The starting design is a 90-residue minibinder that rests two of its helices against a phage tail assembly chaperone, or possibly one domain of that protein. All structures and binding effects described here, however plausible, are predictions and have not been measured.

Target sequence: MAKFKLIQKPTFKAPVMIGRAGYDAEKVVFEFKYLDRTALADLYTNWNERHEDLSKQIGEMDLKAFTAAQIDLQADQLLAVVVGWDIEEKFTPENVRILVNSISSAPKAVLDAYAEAFNEARQGNS

Starting binder sequence: MARRDDDDDDDDERRIQQQLLRLAAAAREEIENAAKNGDPGENVYRSIFDAFKEKMSALNPDRIAADFVDELLSLLRPMLARALRRRRRR

Structure prediction before any mutation:
Amino acid sequence: MAKFKLIQKPTFKAPVMIGRAGYDAEKVVFEFKYLDRTALADLYTNWNERHEDLSKQIGEMDLKAFTAAQIDLQADQLLAVVVGWDIEEKFTPENVRILVNSISSAPKAVLDAYAEAFNEARQGNS
Amino acid sequence: MARRDDDDDDDDERRIQQQLLRLAAAAREEIENAAKNGDPGENVYRSIFDAFKEKMSALNPDRIAADFVDELLSLLRPMLARALRRRRRR
């Protein structure tokens, strides 16, 4: 395969600081999908639509129902852009949901690391 | 038959989260109503969102629900962006 294949599926790794109660924050390496601009725009449009749909329902939700819906949305976001992680447990949808449910700061930390890599300030393929 | 050994800290965070959720529902309703009633100036949408942020900060001064606050901001930001985009036409 040529070294300049434009449609090759690129991935990249980036560290994410994951904090949890009772432990020092830990650096966990995540492997991310490199999406082209069109795919990324489609992804963010989808996420915005899901956020808006959820927002229409929050007036009739209790905290437990909202928390469950938010966990589902955040797990889907992580699964859309993450392809692997350096965590002892296997990378699966179920374990992603456990991460999101167990460590409330993790979804934002992971998604921020992803977004930062696409600012051209971080190398896409390290 | 209720049990009384609940942690006070957990109750406080959950009470704050419930209040924050109600604030978010109210802010969403205000933005939606403003959009239905003739799509007022950008300052109205910005004022609603700023008031929402100020009220959240007042409810969570010790930032014990900071992640929840960020989640609610992410939830409402698309509505604000859509309202502002519609305004920008003129």

Binder residues Q17, Q18, L21 and A25 on helix 1, with F68, L72 and L75 on helix 3, cover a hydrophobic patch formed by the target's L54, I58, L63 and F66. Polar contacts surround it. The binder's R28 hydrogen-bonds to the backbone of target S55, D67 to S104 and the backbone of S105, and E71 to Q74, while R82 forms a salt bridge with target E52. Each variant is compared with the parent sequence, meaning the best design so far, and edit positions always refer to the binder.

## Variant 1

Changing R to K at position 14 leaves predicted affinity about the same. This helix 1 residue only grazes target L63, before and after the edit. Lysine keeps the positive charge and flexibility of arginine, so little changes, and the parent sequence stays.

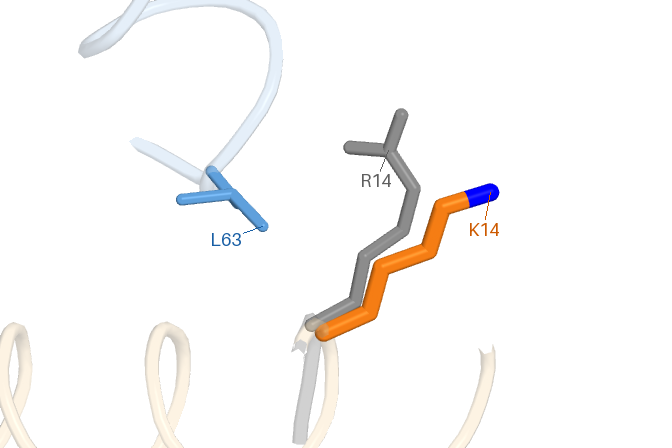
R to K at position 14 beside target L63, with the old side chain in gray, the new one in orange and target residues in blue. Here and below, any dashes link polar atoms that lie close in one sampled model; the text follows the consensus of the predictions, so the two can differ.

## Variant 2

Three edits come together: Q to W at position 17, D to L at 67 and L to I at 75. The modelled interaction gets much weaker, with no reliable placement of the binder. Tryptophan adds bulk where Q17 meets target L63, leucine cannot make the side-chain hydrogen bonding that D67 offers near target S104 and S105, and isoleucine reshapes a central contact. Any of these could be responsible.

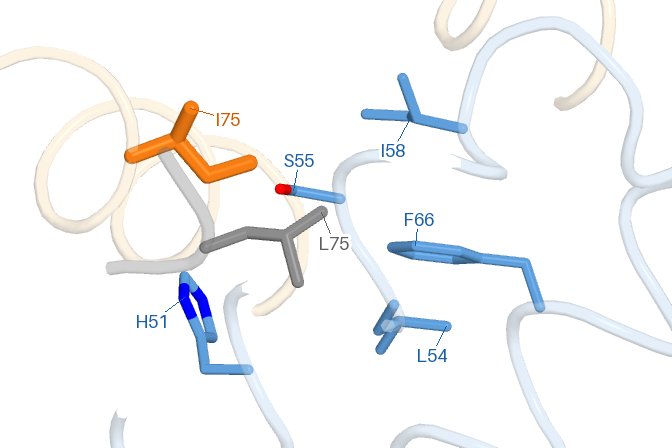
L to I at position 75, among target H51, L54, S55, I58 and F66.

## Variant 3

With R to S at position 14, the modelled interaction is essentially unchanged. Serine still brushes target L63. Since both length and charge can go, this position seems to contribute little. The edit is not kept.

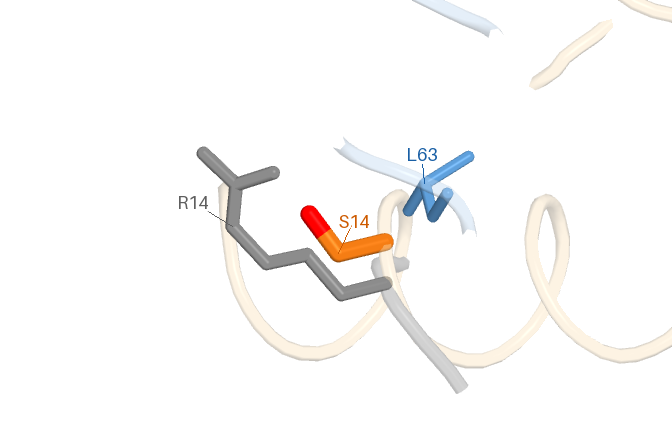
R to S at position 14, next to target L63.

## Variant 4

The edit L to Y at position 75 is expected to hurt binding badly. In the parent sequence, L75 nestles among target H51, L54, S55, I58 and F66; with tyrosine, no dependable bound arrangement emerges. A rigid ring tipped with a hydroxyl is probably too large for this enclosed site.

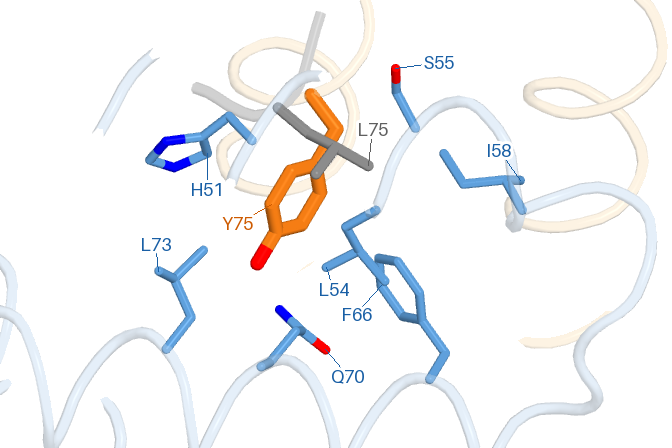
L to Y at position 75, with target H51, L54, S55, I58, F66, Q70 and L73.

## Variant 5

Predicted affinity is far lower with R to V at position 22. The binder's placement becomes uncertain, yet R22 has no lasting contact with the target, so the contacts do not explain the loss. Valine favors helices less than arginine does and might unsettle helix 1.

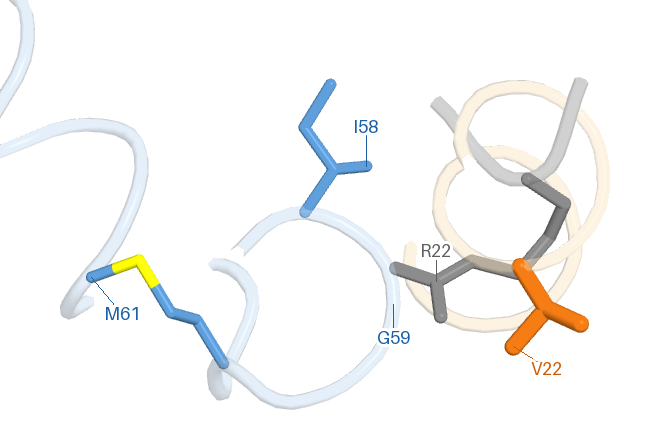
R to V at position 22, shown with target I58, G59 and M61.

## Variant 6

This variant combines L to Q at position 21, E to D at 71 and L to G at 75, and predicted affinity falls sharply. No trustworthy complex is found. Both leucines normally lie against target I58 and F66; one becomes polar and the other loses its side chain. Aspartate may also be too short to reach target Q74 as E71 does. Lost hydrophobic packing is a likely cause, though the effects cannot be separated.

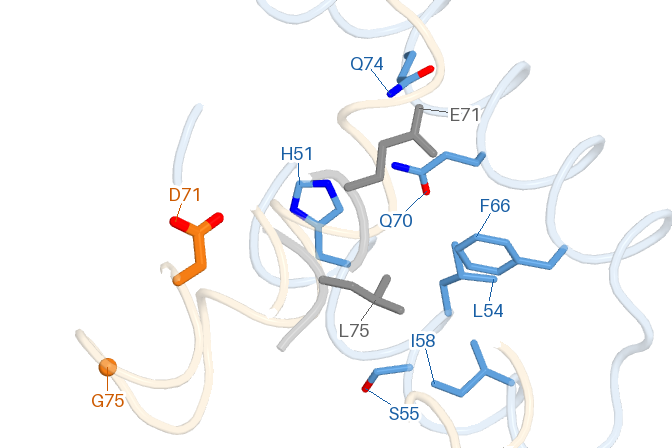
L to G at position 75 and E to D at 71, overlaid on the parent's pose, near target L54, I58, F66, Q70 and Q74.

## Variant 7

Changing E to N at position 71 is expected to be roughly neutral for binding. Like glutamate, asparagine lies against target Q70 and hydrogen-bonds to Q74, suggesting that this contact needs neither a charge nor the full length of glutamate. Elsewhere, binder R82 comes close to target K56, another positive residue. The parent sequence is retained.

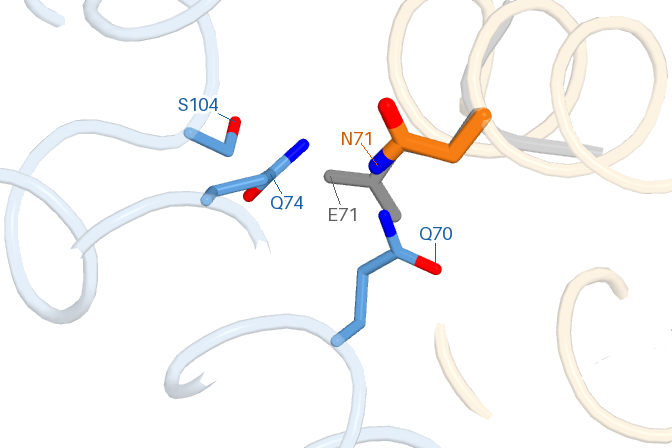
E to N at position 71, with target Q70, Q74 and S104.

## Variant 8

With Q to I at position 17, the modelled interaction gets far weaker. Q17 rests on target L63, and a hydrophobic replacement might seem a natural partner, but the binder no longer docks convincingly. The contacts give no clear reason; this exposed edge may suit a flexible, polar side chain better than a branched one.

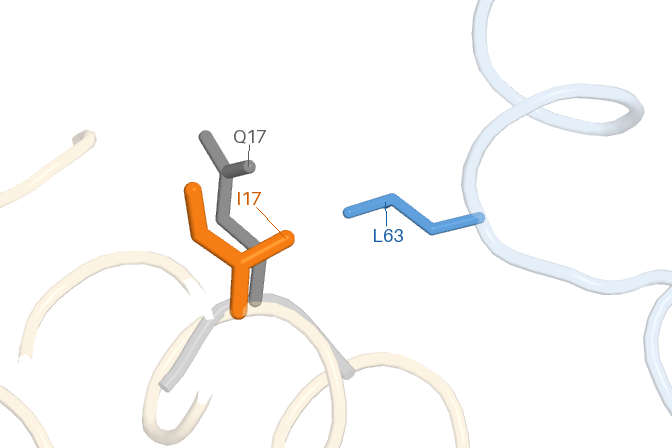
Q to I at position 17, overlaid on the parent's pose, beside target L63.

## Variant 9

Together, A to L at position 25, D to N at 70 and P to A at 78 are expected to hurt binding greatly. The resulting complex is too uncertain to read. Leucine may crowd target I58, which A25 touches, while asparagine removes a negative charge beside target K108. Replacing the proline that meets target N48 could also alter the shape of helix 3.

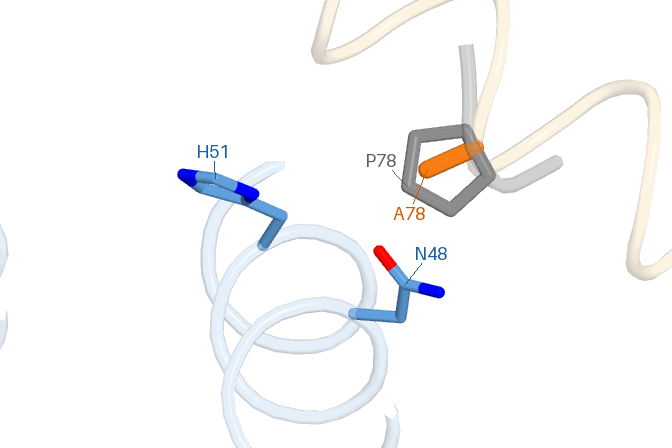
P to A at position 78, overlaid on the parent's pose, near target N48 and H51.

## Variant 10

The edits are Q to V at position 18, L to W at 21 and A to I at 25. Predicted affinity is much lower, and the binding mode is unresolved. The original residues line one face of helix 1, against target L63, F66 and I58. All three replacements are hydrophobic, but the added bulk at 21 and 25 may hold the helix off the patch.

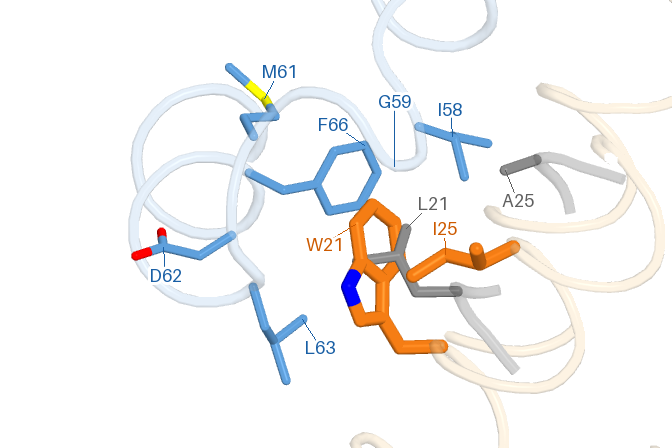
L to W at position 21 and A to I at 25, facing target I58, G59, M61, D62, L63 and F66.

## Variant 11

Combining R to M at position 22, A to S at 25 and L to I at 76 makes the modelled interaction much weaker. The binder finds no well-defined seat. Of the original residues, A25 sits on target I58, L76 only skims S55, and R22 makes no regular contact. A hydroxyl beside I58 may be unfavorable, but changes within the binder itself could matter as much.

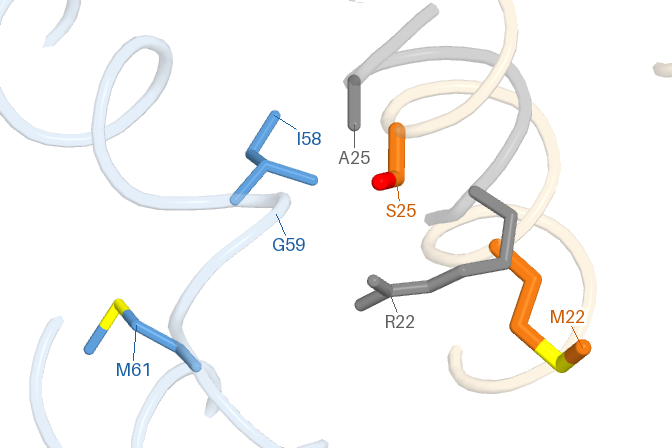
A to S at position 25 and R to M at 22, with target I58, G59 and M61.

## Variant 12

Here the edits are R to P at position 28, E to D at 71 and L to F at 75, and the expected harm to binding is large. No credible docking remains. Proline cannot replace the hydrogen bond from R28 to the backbone of target S55, and it tends to break helices. Phenylalanine may overfill the space around L75, while aspartate shortens the side chain facing target Q74.

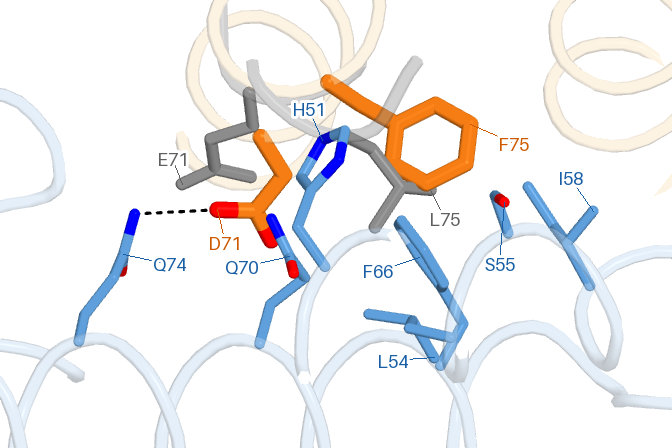
L to F at position 75 and E to D at 71, among target H51, L54, S55, I58, F66, Q70 and Q74.

## Variant 13

Predicted affinity drops steeply with D to E at position 67, S to Q at 74 and L to Q at 75. The binder's position is again in doubt. Glutamate keeps the charge but may overshoot target S104 and S105. The glutamines add length where S74 grazes target H51 and polarity where L75 covers L54, I58 and F66. No single cause can be assigned.

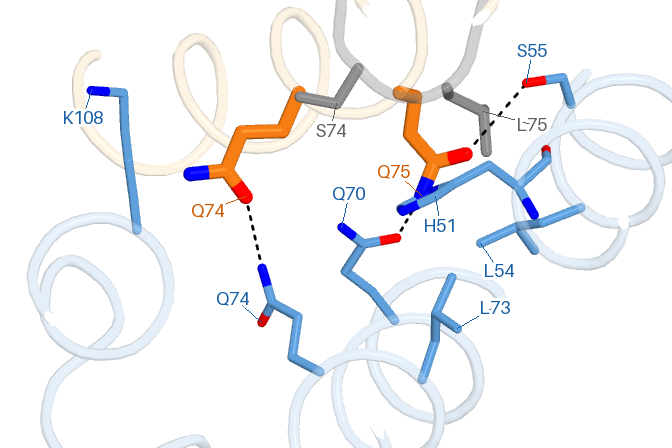
L to Q at position 75 and S to Q at 74, with target H51, L54, S55, Q70, L73, Q74 and K108.

## Variant 14

This variant carries A to Q at position 25, L to A at 72 and S to L at 74. The modelled interaction is far weaker, without a settled binding mode. Alanine probably leaves a gap where L72 meets target F66, while the other edits add bulk beside target I58 and H51.

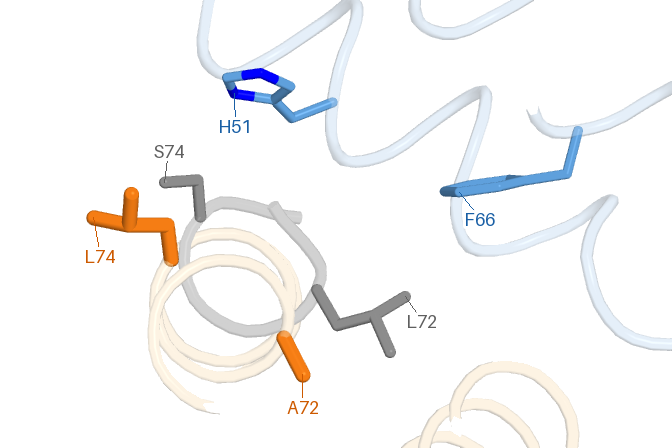
S to L at position 74 and L to A at 72, overlaid on the parent's pose, near target H51 and F66.

## Variant 15

On its own, A to T at position 25 is expected to hurt binding severely. The methyl group of A25 touches target I58, and with threonine no reliable complex forms. The site seems intolerant of extra size or polarity, which fits the combinations containing leucine, isoleucine, serine or glutamine here.

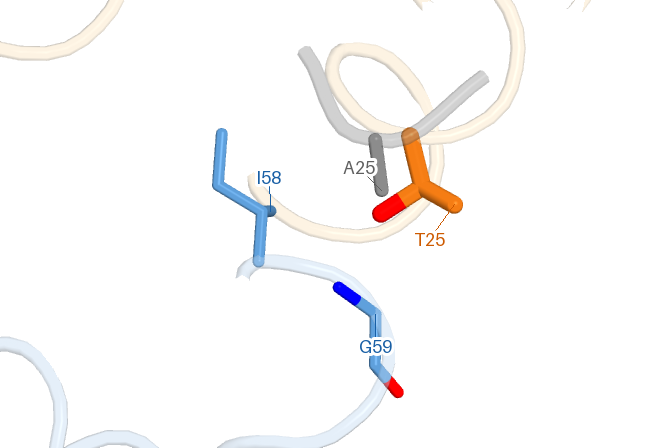
A to T at position 25, beside target I58 and G59.

## Variant 16

With L to V at position 75, the modelled interaction gets stronger. Valine keeps the packing against target L54, S55 and F66 but gives up H51 and I58. Meanwhile binder L21 gains contact with target D62, and binder S74 settles against H51. A smaller hydrophobic side chain may let the helices seat more closely. This fits the large predicted loss with tyrosine and the combinations containing bulkier residues or glycine. The variant becomes the parent sequence.

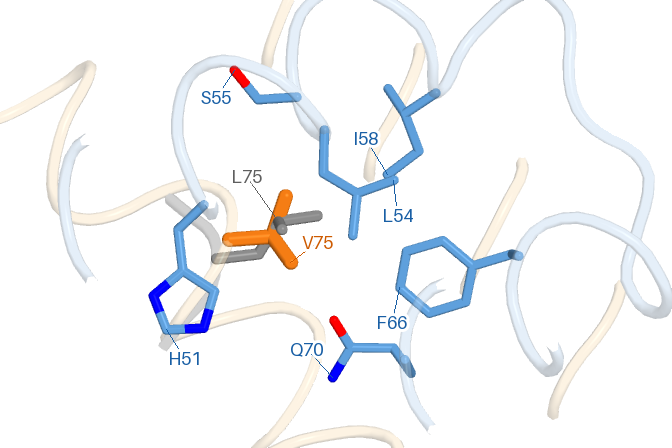
L to V at position 75, among target H51, L54, S55, I58, F66 and Q70.

## Variant 17

Three conservative edits, R to K at position 3, L to I at 21 and R to K at 28, give much lower predicted affinity. Position 3 lies in a loop and stays clear of the target. I21 keeps target F66 but trades I58 and D62 for L63. K28 keeps target K56 and picks up I58, but loses S55, including the backbone hydrogen bond. Either interface change could matter, since similar chemistry does not guarantee similar geometry.

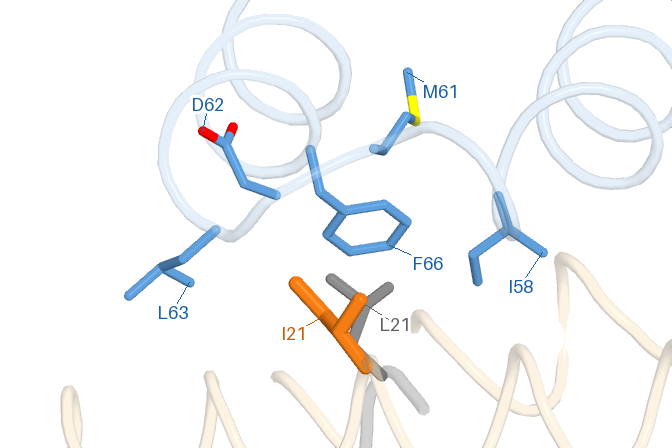
L to I at position 21, with target I58, M61, D62, L63 and F66.

## Variant 18

The combination of D to A at position 7, S to N at 74 and M to V at 79 is expected to help binding. Position 7, in a loop, does not engage the target, and position 79 only brushes target S55 with either residue. N74 lies against target H51 as serine does, though without the backbone hydrogen bond seen in the parent sequence. These contacts do not explain the gain, and no edit can be singled out. All three are carried forward into a new parent sequence.

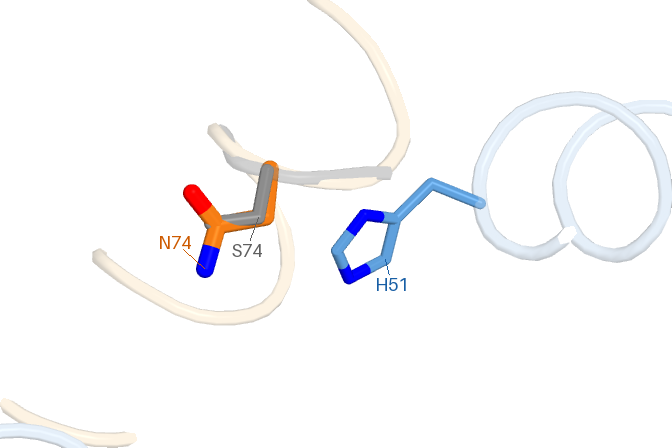
S to N at position 74, beside target H51.

## Variant 19

With Q to E at position 18, D to S at 67 and P to G at 78, the modelled interaction gets much weaker. E18 still meets target L63, now placing a charge beside it. S67 loses the hydrogen bonds to target S104 and S105, and G78 scarcely reaches target E52, against which P78 now rests in the parent sequence. Binder E71 gains a hydrogen bond to target H51, but V75 loses F66. The lost contacts plausibly outweigh the new one, and the edits are discarded.

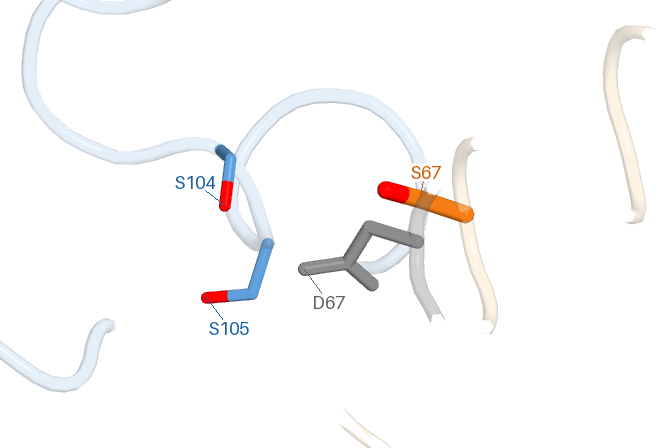
D to S at position 67, near target S104 and S105.

## The final design and its target

The best design is variant 18, which differs from the start by D to A at position 7, S to N at 74, L to V at 75 and M to V at 79. Its interface is modelled with confidence, and its predicted affinity is far higher than that of the starting design.

Final binder sequence: MARRDDADDDDDERRIQQQLLRLAAAAREEIENAAKNGDPGENVYRSIFDAFKEKMSALNPDRIAADFVDELLNVLRPVLARALRRRRRR

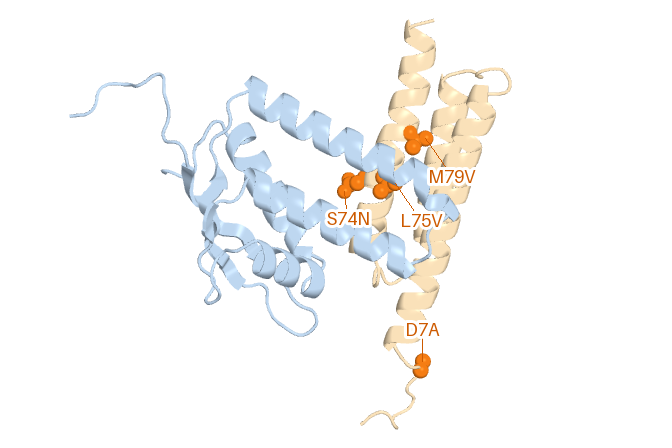
The final complex, with the target in pale blue, the binder in pale orange and the side chains that differ from the start as orange spheres.

The predictions favor a close hydrophobic fit over the target's L54, I58, L63 and F66. The clearest preferences, from single edits to the binder, are for compact valine at 75, alanine at 25, glutamine at 17 and, despite its lack of direct contact, arginine at 22. L21, F68 and L72 complete the core, although none is tested alone.

Around that core, the favored designs keep binder R28 bonded to the backbone of target S55, D67 bonded to S104 and S105, and R82 paired with E52, with D70 beside K108 and P78 beside E52. Support for these comes only from contacts and combined edits. Position 71 accepts glutamate or asparagine as a partner for target Q74, and position 14 tolerates lysine or serine. The predictions argue against an aromatic ring at 75, extra bulk or polarity at 25, and the branched hydrophobic replacements tried at 17 and 22.